Thioredoxin from flowering plants (Mesangiospermae) posed a problem of mixed chemistry. At the site in question, a partner had to satisfy the backbone hydrogen bonds of an exposed strand, cover the nonpolar side chains between sheet and helix, and accommodate the acidic residues around them.

Target sequence: MGANFSMVESESGPSRVVIDFSATWCGPCQFIEPTFKELSSKYTNVDFVKIDVDELEAVAQEFAVEAMPTFIFVKKGKVVDKVVGARKDELQTKIEKHRT

The starting binder, a nanobody of 118 residues: QVQLQESGGGLVQAGGSLRLSCAASGTTSSINVMGWYRQAPGKERELVAGILSRSLLLYADSVKSRFTISRDNAKNTVYLQMNSLKPEDTAVYYCAAALADFGSKAYWGQGTQVTVSS

Folding the sequences together gives this model.
């Protein structure tokens, strides 16, 4: 389950990606959404992507998402960290940690 | 209305190649996240390859190195180049995409048949 996929960097070169796994019924997801948007405007060299776990559930299963929101940090095609829950300070701290 | 349309399927001999296209119409929103899925008779639909961001692609291990996903943002179109095809790749292939905004609904195409003869 989940171990049957490989991540590959695209032609545009190495980048940092933060994936927000969320659901429309998820109150904590709605609570942190303004912060996620604000951070996406601040860190323009990081790709911020939101995936609805009910719409693209195969992707969420691949990353073993069990609670919403879950933020997965990818650097050079590898998962390097995650934040579980609507934890605004931890989210920003980990973006800063992995930007270098 | 947002529509996704697959094309490029067909019958090919084992070892051959096909290129699938998935074009989005009815929107000016960029495709943010998308995937190619396939469903063989009697099996569950499975993710084959995906674009998770401009810099991050995802491939099922069963197709890695044989299939290549790419996109043309100007045309709002995503491609799946399928090389070294095997009979086991026979399936209906679907594209699914979420548009670039928070809370976007995923849209699905109608599917295109790929048949690989032995």
């Amino acid at each position: 389950m989940g171990a049957n996929f490989s991540m590959v960097e695209s032609e545009s070169g190495p980048s940092r990606v933060v994936i927000d796994f969320s659901a429309t019924w998820c109150g904590p997801c709605q609570f942190i959404e303004p912060t996620f948007k604000e951070l996406s405007s601040k860190y323009t060299n990081v790709d911020f992507v939101k995936i609805d776990v009910d719409e693209l559930e195969a992707v969420a299963q691949e990353f073993a998402v069990e609670a919403m929101p879950t933020f997965i940090f990818v650097k050079k095609g590898k998962v390097v960290d995650k934040v579980v829950g609507a934890r605004k300070d931890e989210l920003q701290t980990k973006i800063e940690k992995h930007r270098t | 209305q947002v529509q996704l349309q697959e094309s490029g399927g067909g019958l090919v001999q084992a070892g051959g190649s096909l290129r699938l296209s998935c074009a989005a119409s009815g929107t000016t929103s960029s495709i943010n996240v998308m995937g190619w899925y396939r469903q063989a008779p009697g099996k569950e639909r499975e993710l084959v390859a995906g674009i998770l961001s401009r810099s991050l692609l995802l491939y099922a291990d069963s197709v890695k190195s044989r299939f290549t996903i790419s996109r043309d943002n100007a045309k709002n179109t995503v491609y799946l180049q399928m090389n070294s095809l095997k009979p086991e790749d026979t399936a209906v292939y679907y594209c699914a995409a979420a548009l670039a905004d928070f809370g976007s609904k995923a849209y699905w195409g109608q599917g295109t048949q790929v048949t690989v003869s032995s």

All structures and binding effects described here were predicted by computation, and none was measured. Numbering runs sequentially along each chain and follows no antibody scheme.

At the outset, the binder's CDR2 paired backbone to backbone with the target's N-terminal strand, while CDR1, CDR3 and parts of the framework covered the neighbouring surface. Each variant was made from the best design so far, called the reference, and compared with it.

## Variant 1: S53G

Tighter binding was computed for S53G. In CDR2, Ser53 had rested against target Val17 and Asp47 and hydrogen-bonded to the latter, whereas glycine only grazed Asp47 and Val49. Binder Arg54 also lost a backbone hydrogen bond to target Ser10, but binder Leu52 reached target Ile51 and binder Leu58 reached target Phe63. Removing the side chain may have let these nonpolar neighbours settle closer. This variant became the reference.

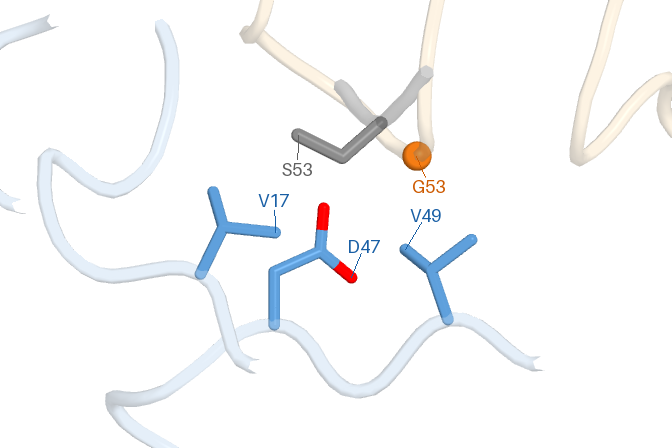
S53G, with the old side chain in gray, the new residue in orange, and target Val17, Asp47 and Val49 in blue. In every panel, a dashed line is a polar contact in that particular model; the text follows the consensus of the predictions, so the two can differ.

## Variant 2: L52M

L52M was evaluated for its effect on binding, and the prediction was unfavorable. The CDR2 leucine had lain against target Ile51, Val59 and Phe63. Methionine kept Phe63 and found Ile19 but released the other two, and binder Leu58 lost its own contact with target Phe63. A branched side chain probably fitted this hollow better than a flexible, linear one.

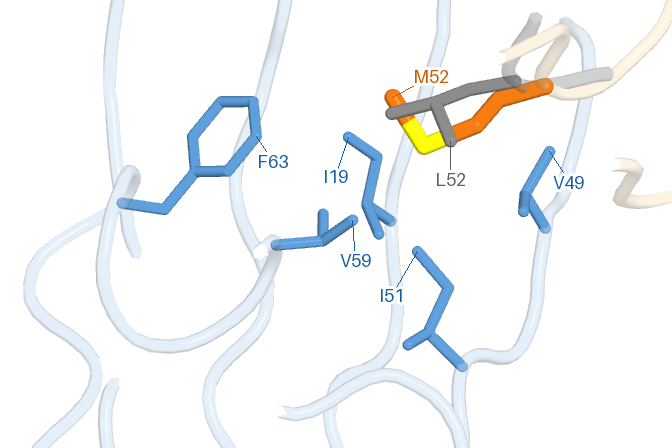
L52M among target Ile19, Ile51, Val59 and Phe63.

## Variant 3: L52Q

If the binder underwent L52Q, the complex was expected to form far less readily. No reliable bound arrangement emerged, so the glutamine's contacts could not be described. A plausible cause was the cost of burying a polar amide among target Ile51, Val59 and Phe63, whose side chains offer no hydrogen bonds. The reference kept leucine.

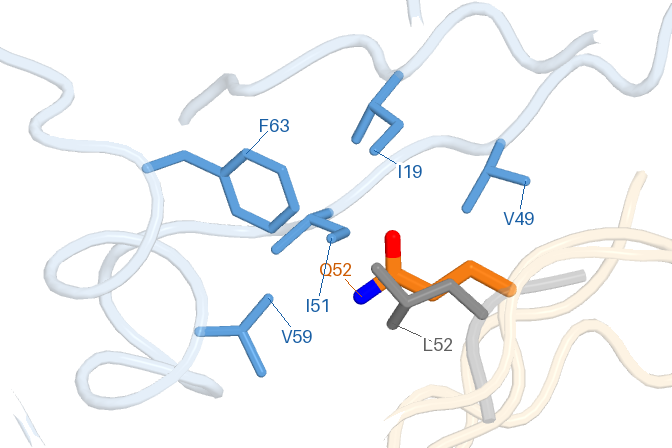
L52Q with target Ile51, Val59 and Phe63.

## Variant 4: K105R

Essentially unaltered binding was computed for K105R. Lysine and arginine at this CDR3 position both merely brushed target Glu55. The swap preserved the positive charge without producing a salt bridge, and it was not retained.

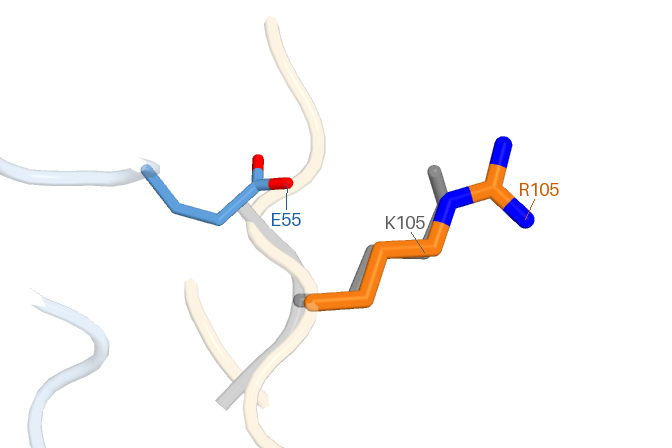
K105R beside target Glu55.

## Variant 5: S104A

The predicted effect of S104A on binding was neutral. The CDR3 serine had skimmed target Asp52 and Glu55, while alanine sat against Lys50, Ile51 and Asp52. A methyl group presumably gained little on such a charged patch, and the reference stood.

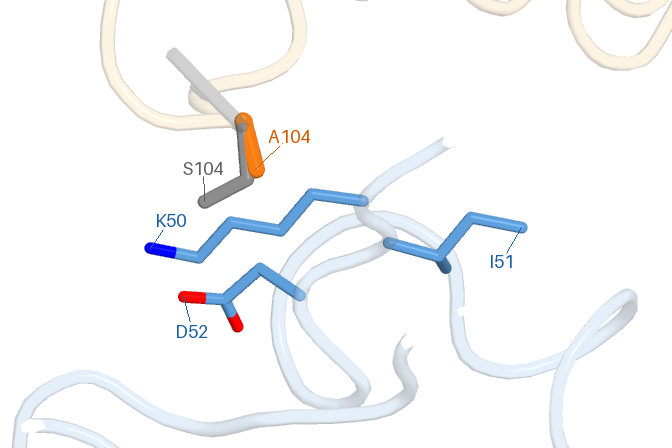
S104A near target Lys50, Ile51 and Asp52.

## Variant 6: S30G and G53S

With S30G and G53S together, the complex was predicted to form far less readily. Position 30 in CDR1 had no persistent target contact in either form. Restoring Ser53 brought back its hydrogen bond to target Asp47, but separated binder Leu52 from target Ile51 and binder Leu58 from target Phe63. This mirrored the first variant, although a more flexible CDR1 might have added to the loss. Neither swap was kept.

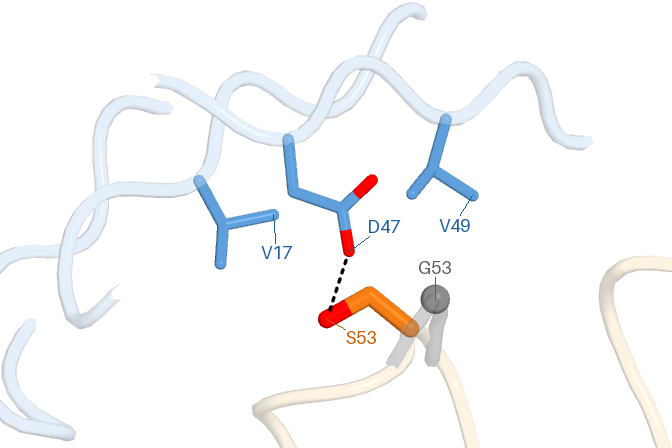
G53S near target Val17, Asp47 and Val49.

## Variant 7: L56F

Much weaker binding was computed for L56F. Leu56 in CDR2 had nestled against target Met7, Val17 and Val74. Phenylalanine gave up Val17 and added Ile19, Phe63 and Gly77, while binder Ala106 lost its backbone hydrogen bond to target Glu55. The ring may have been too bulky to enter without disturbing the fit elsewhere, so its wider reach did not help. Leucine stayed.

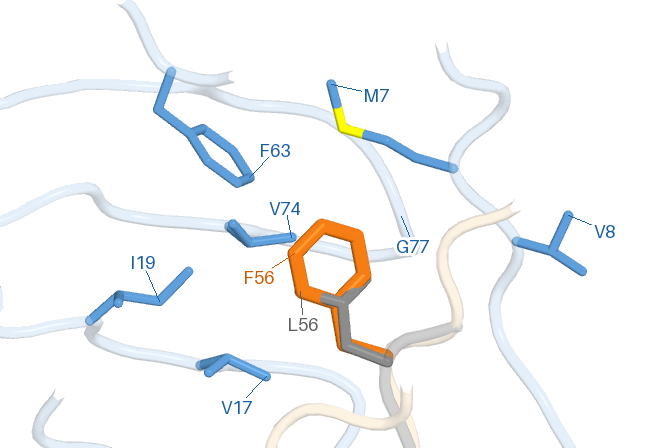
L56F among target Met7, Val17, Ile19, Phe63 and Val74.

## Variant 8: L58V

When L58V was evaluated, the binding prediction was unfavorable. The CDR2 leucine had spanned target Met7 and Phe63, but valine reached only Met7. Shorter by a carbon, it apparently covered too little of this nonpolar surface, and it was set aside.

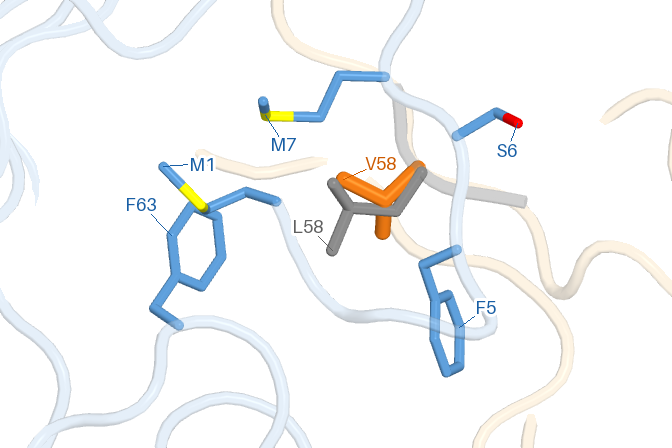
L58V near target Phe5, Met7 and Phe63.

## Variant 9: L58M

A binder carrying L58M was expected to form the complex more readily. Where leucine had touched target Met7 and Phe63, methionine lay against Met1, Phe5, Glu62 and Phe63. Its longer chain bridged the target's N-terminal segment and helix, which seemingly outweighed a lost hydrogen bond between binder Asp61 and target Ser6. The new reference carried S53G and L58M.

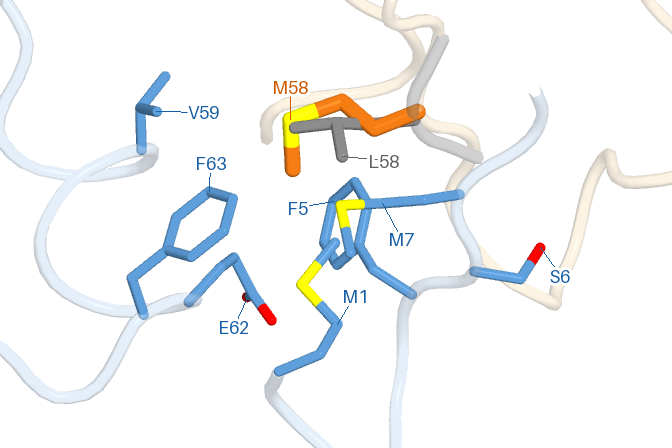
L58M with target Met1, Phe5, Met7, Glu62 and Phe63.

## Variant 10: N32Q and S104L

About the same binding was computed for N32Q with S104L. In CDR1, glutamine made only the glancing contacts with target Phe48, Val49 and Lys50 that asparagine had made. In CDR3, leucine kept contact with target Asp52 and added Lys50, again putting hydrocarbon against a charged patch with no evident reward. The pair was not adopted.

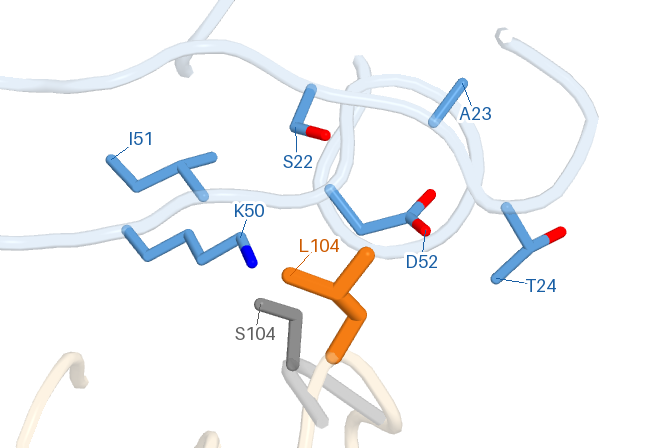
S104L near target Lys50, Ile51 and Asp52.

## Variant 11: M58Y

M58Y was assessed, and its predicted effect on binding was neutral. Tyrosine kept target Met1 and Phe5 and exchanged Glu62 and Phe63 for Met7. Elsewhere, binder Tyr37 met target Ala58 and binder Ser55 gained a backbone hydrogen bond to target Ser10, while binder Leu52 left target Val59. Position 58 thus seemed to need reach more than any particular contact with target Phe63. Methionine remained.

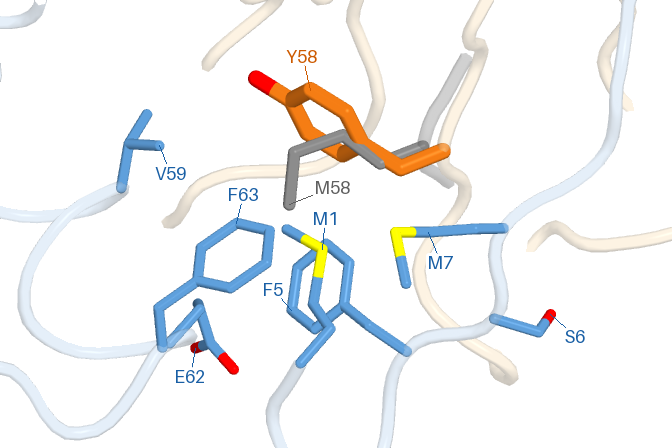
M58Y with target Met1, Phe5, Met7, Glu62 and Phe63.

## Variant 12: A96W

If the binder underwent A96W, the complex was predicted to form less readily. Alanine at the base of CDR3 had scarcely reached target Leu56, and tryptophan pressed against it. However, binder Val33 lost target Ile51 and Leu56, and binder Leu52 lost target Val59. The indole probably displaced useful packing, for which new contacts by binder Asp61 and Phe102 did not compensate. The swap was dropped.

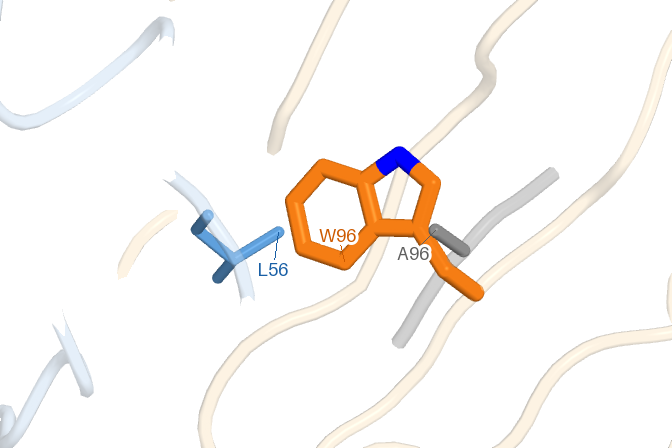
A96W beside target Leu56.

## Variant 13: N32Q and L52I

Tighter binding was computed for N32Q combined with L52I. In place of asparagine's faint contacts, Gln32 hydrogen-bonded to the backbone of target Phe48 and Lys50 and leaned on Val49. Ile52 kept target Phe63 and traded Val59 for Ile19 and Val49. Binder Ala98 also met target Leu56, while binder Leu56 left target Val17.

An amide can both donate and accept hydrogen bonds, which suits exposed backbone. Glutamine had not made these bonds in variant 10, so isoleucine may have helped to position it, but neither swap was tested alone. Both entered the reference.

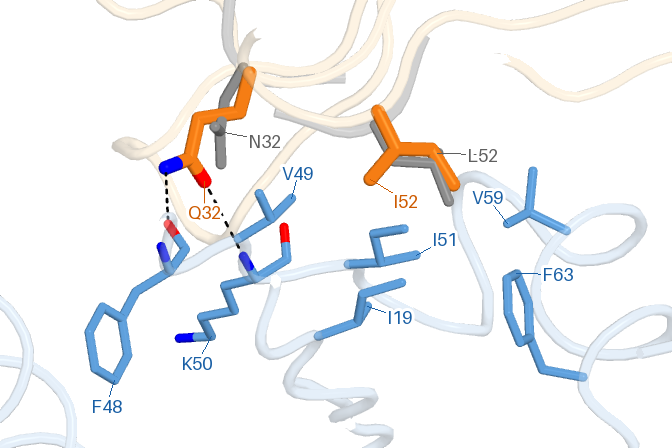
L52I and N32Q with target Ile19, Phe48, Val49, Lys50 and Phe63.

## Variant 14: G53E and M58S

G53E and M58S were evaluated together, and the binding prediction was strongly unfavorable. Glu53 placed a negative charge close to target Asp47, which glycine had hardly touched. Ser58 only skimmed target Glu62, where methionine in this reference had covered Phe5, Met7, Glu62 and Phe63. The binder shifted, and its Gln32 lost the hydrogen bond to target Lys50. Repulsion and lost packing were both likely causes, though their shares could not be separated. Both swaps were discarded.

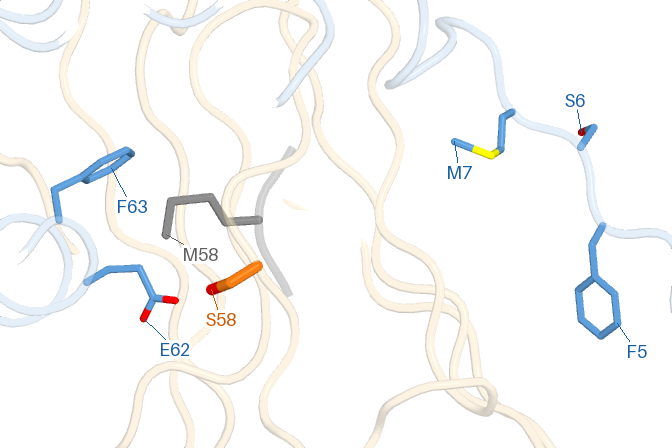
M58S near target Phe5, Met7, Glu62 and Phe63.

## Variant 15: Y59R and S104V

With Y59R and S104V, the complex was expected to form less readily. Arg59 in CDR2 preserved the backbone pairing with target Ser6 but lost the tyrosine's packing against Val8. Of serine's light contacts with target Lys50, Asp52 and Glu55, Val104 kept only the last. Despite some gains elsewhere, binder Gln32 also lost its bond to target Phe48. Uncovering target Val8 may have mattered, but neither swap was isolated, and neither was kept.

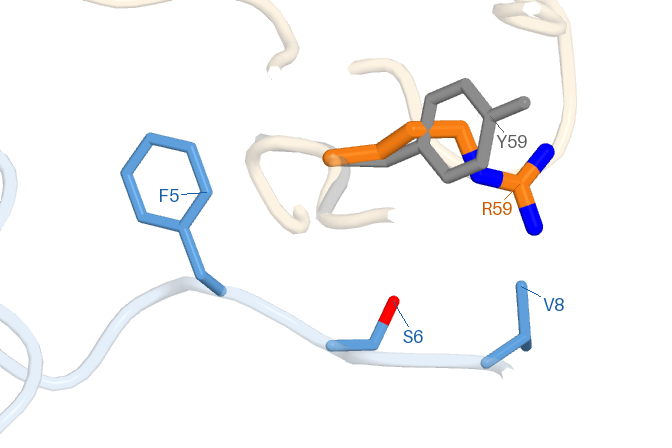
Y59R beside target Phe5, Ser6 and Val8.

## Variant 16: K105H

Binding was computed to be largely unchanged by K105H. Histidine lay against target Glu55 and hydrogen-bonded to it, whereas lysine had made only slight contact. The new bond perhaps did little more than replace bonds to water, and the reference stood.

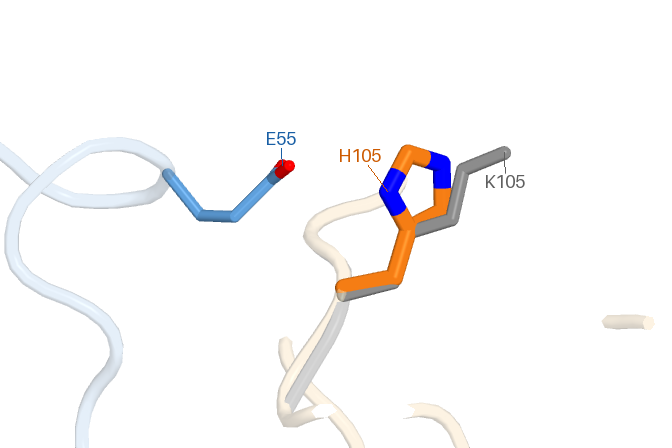
K105H beside target Glu55.

## The design and its site

The best design was variant 13, which carried N32Q, L52I, S53G and L58M. Its interface was modelled with confidence, and its predicted binding was far better than that of the starting nanobody.

Final sequence: QVQLQESGGGLVQAGGSLRLSCAASGTTSSIQVMGWYRQAPGKERELVAGIIGRSLLMYADSVKSRFTISRDNAKNTVYLQMNSLKPEDTAVYYCAAALADFGSKAYWGQGTQVTVSS

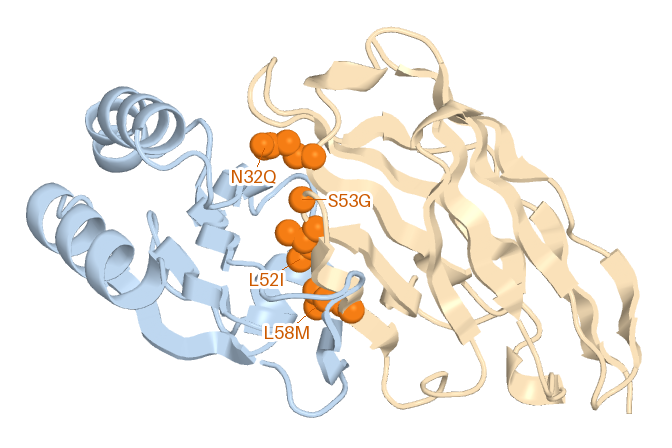
The whole final complex, with the target in pale blue, the binder in pale orange, and side chains that differ from the start as orange spheres.

The predictions favored a binder whose Ser55, Leu57, Tyr59 and Asp61 paired through their backbones with target Ser10, Val8, Ser6 and Asn4, and whose Arg54 formed a salt bridge with target Asp47. Beside this polar seam, they favored closely fitted nonpolar side chains on the binder: a branched aliphatic residue at 52, leucine rather than phenylalanine at 56, and a far-reaching residue such as methionine or tyrosine at 58. Glycine was preferred at 53, and Gln32, in company with Ile52, engaged the target's backbone. Added contacts at binder positions 104 and 105 brought no clear gain.

The predictions weighed against a polar or unbranched residue at 52, a short one at 58, and aromatic bulk at 56 or 96. Less certainly, because the evidence came from paired swaps, they also argued against replacing binder Tyr59 with arginine or setting a negative charge beside target Asp47.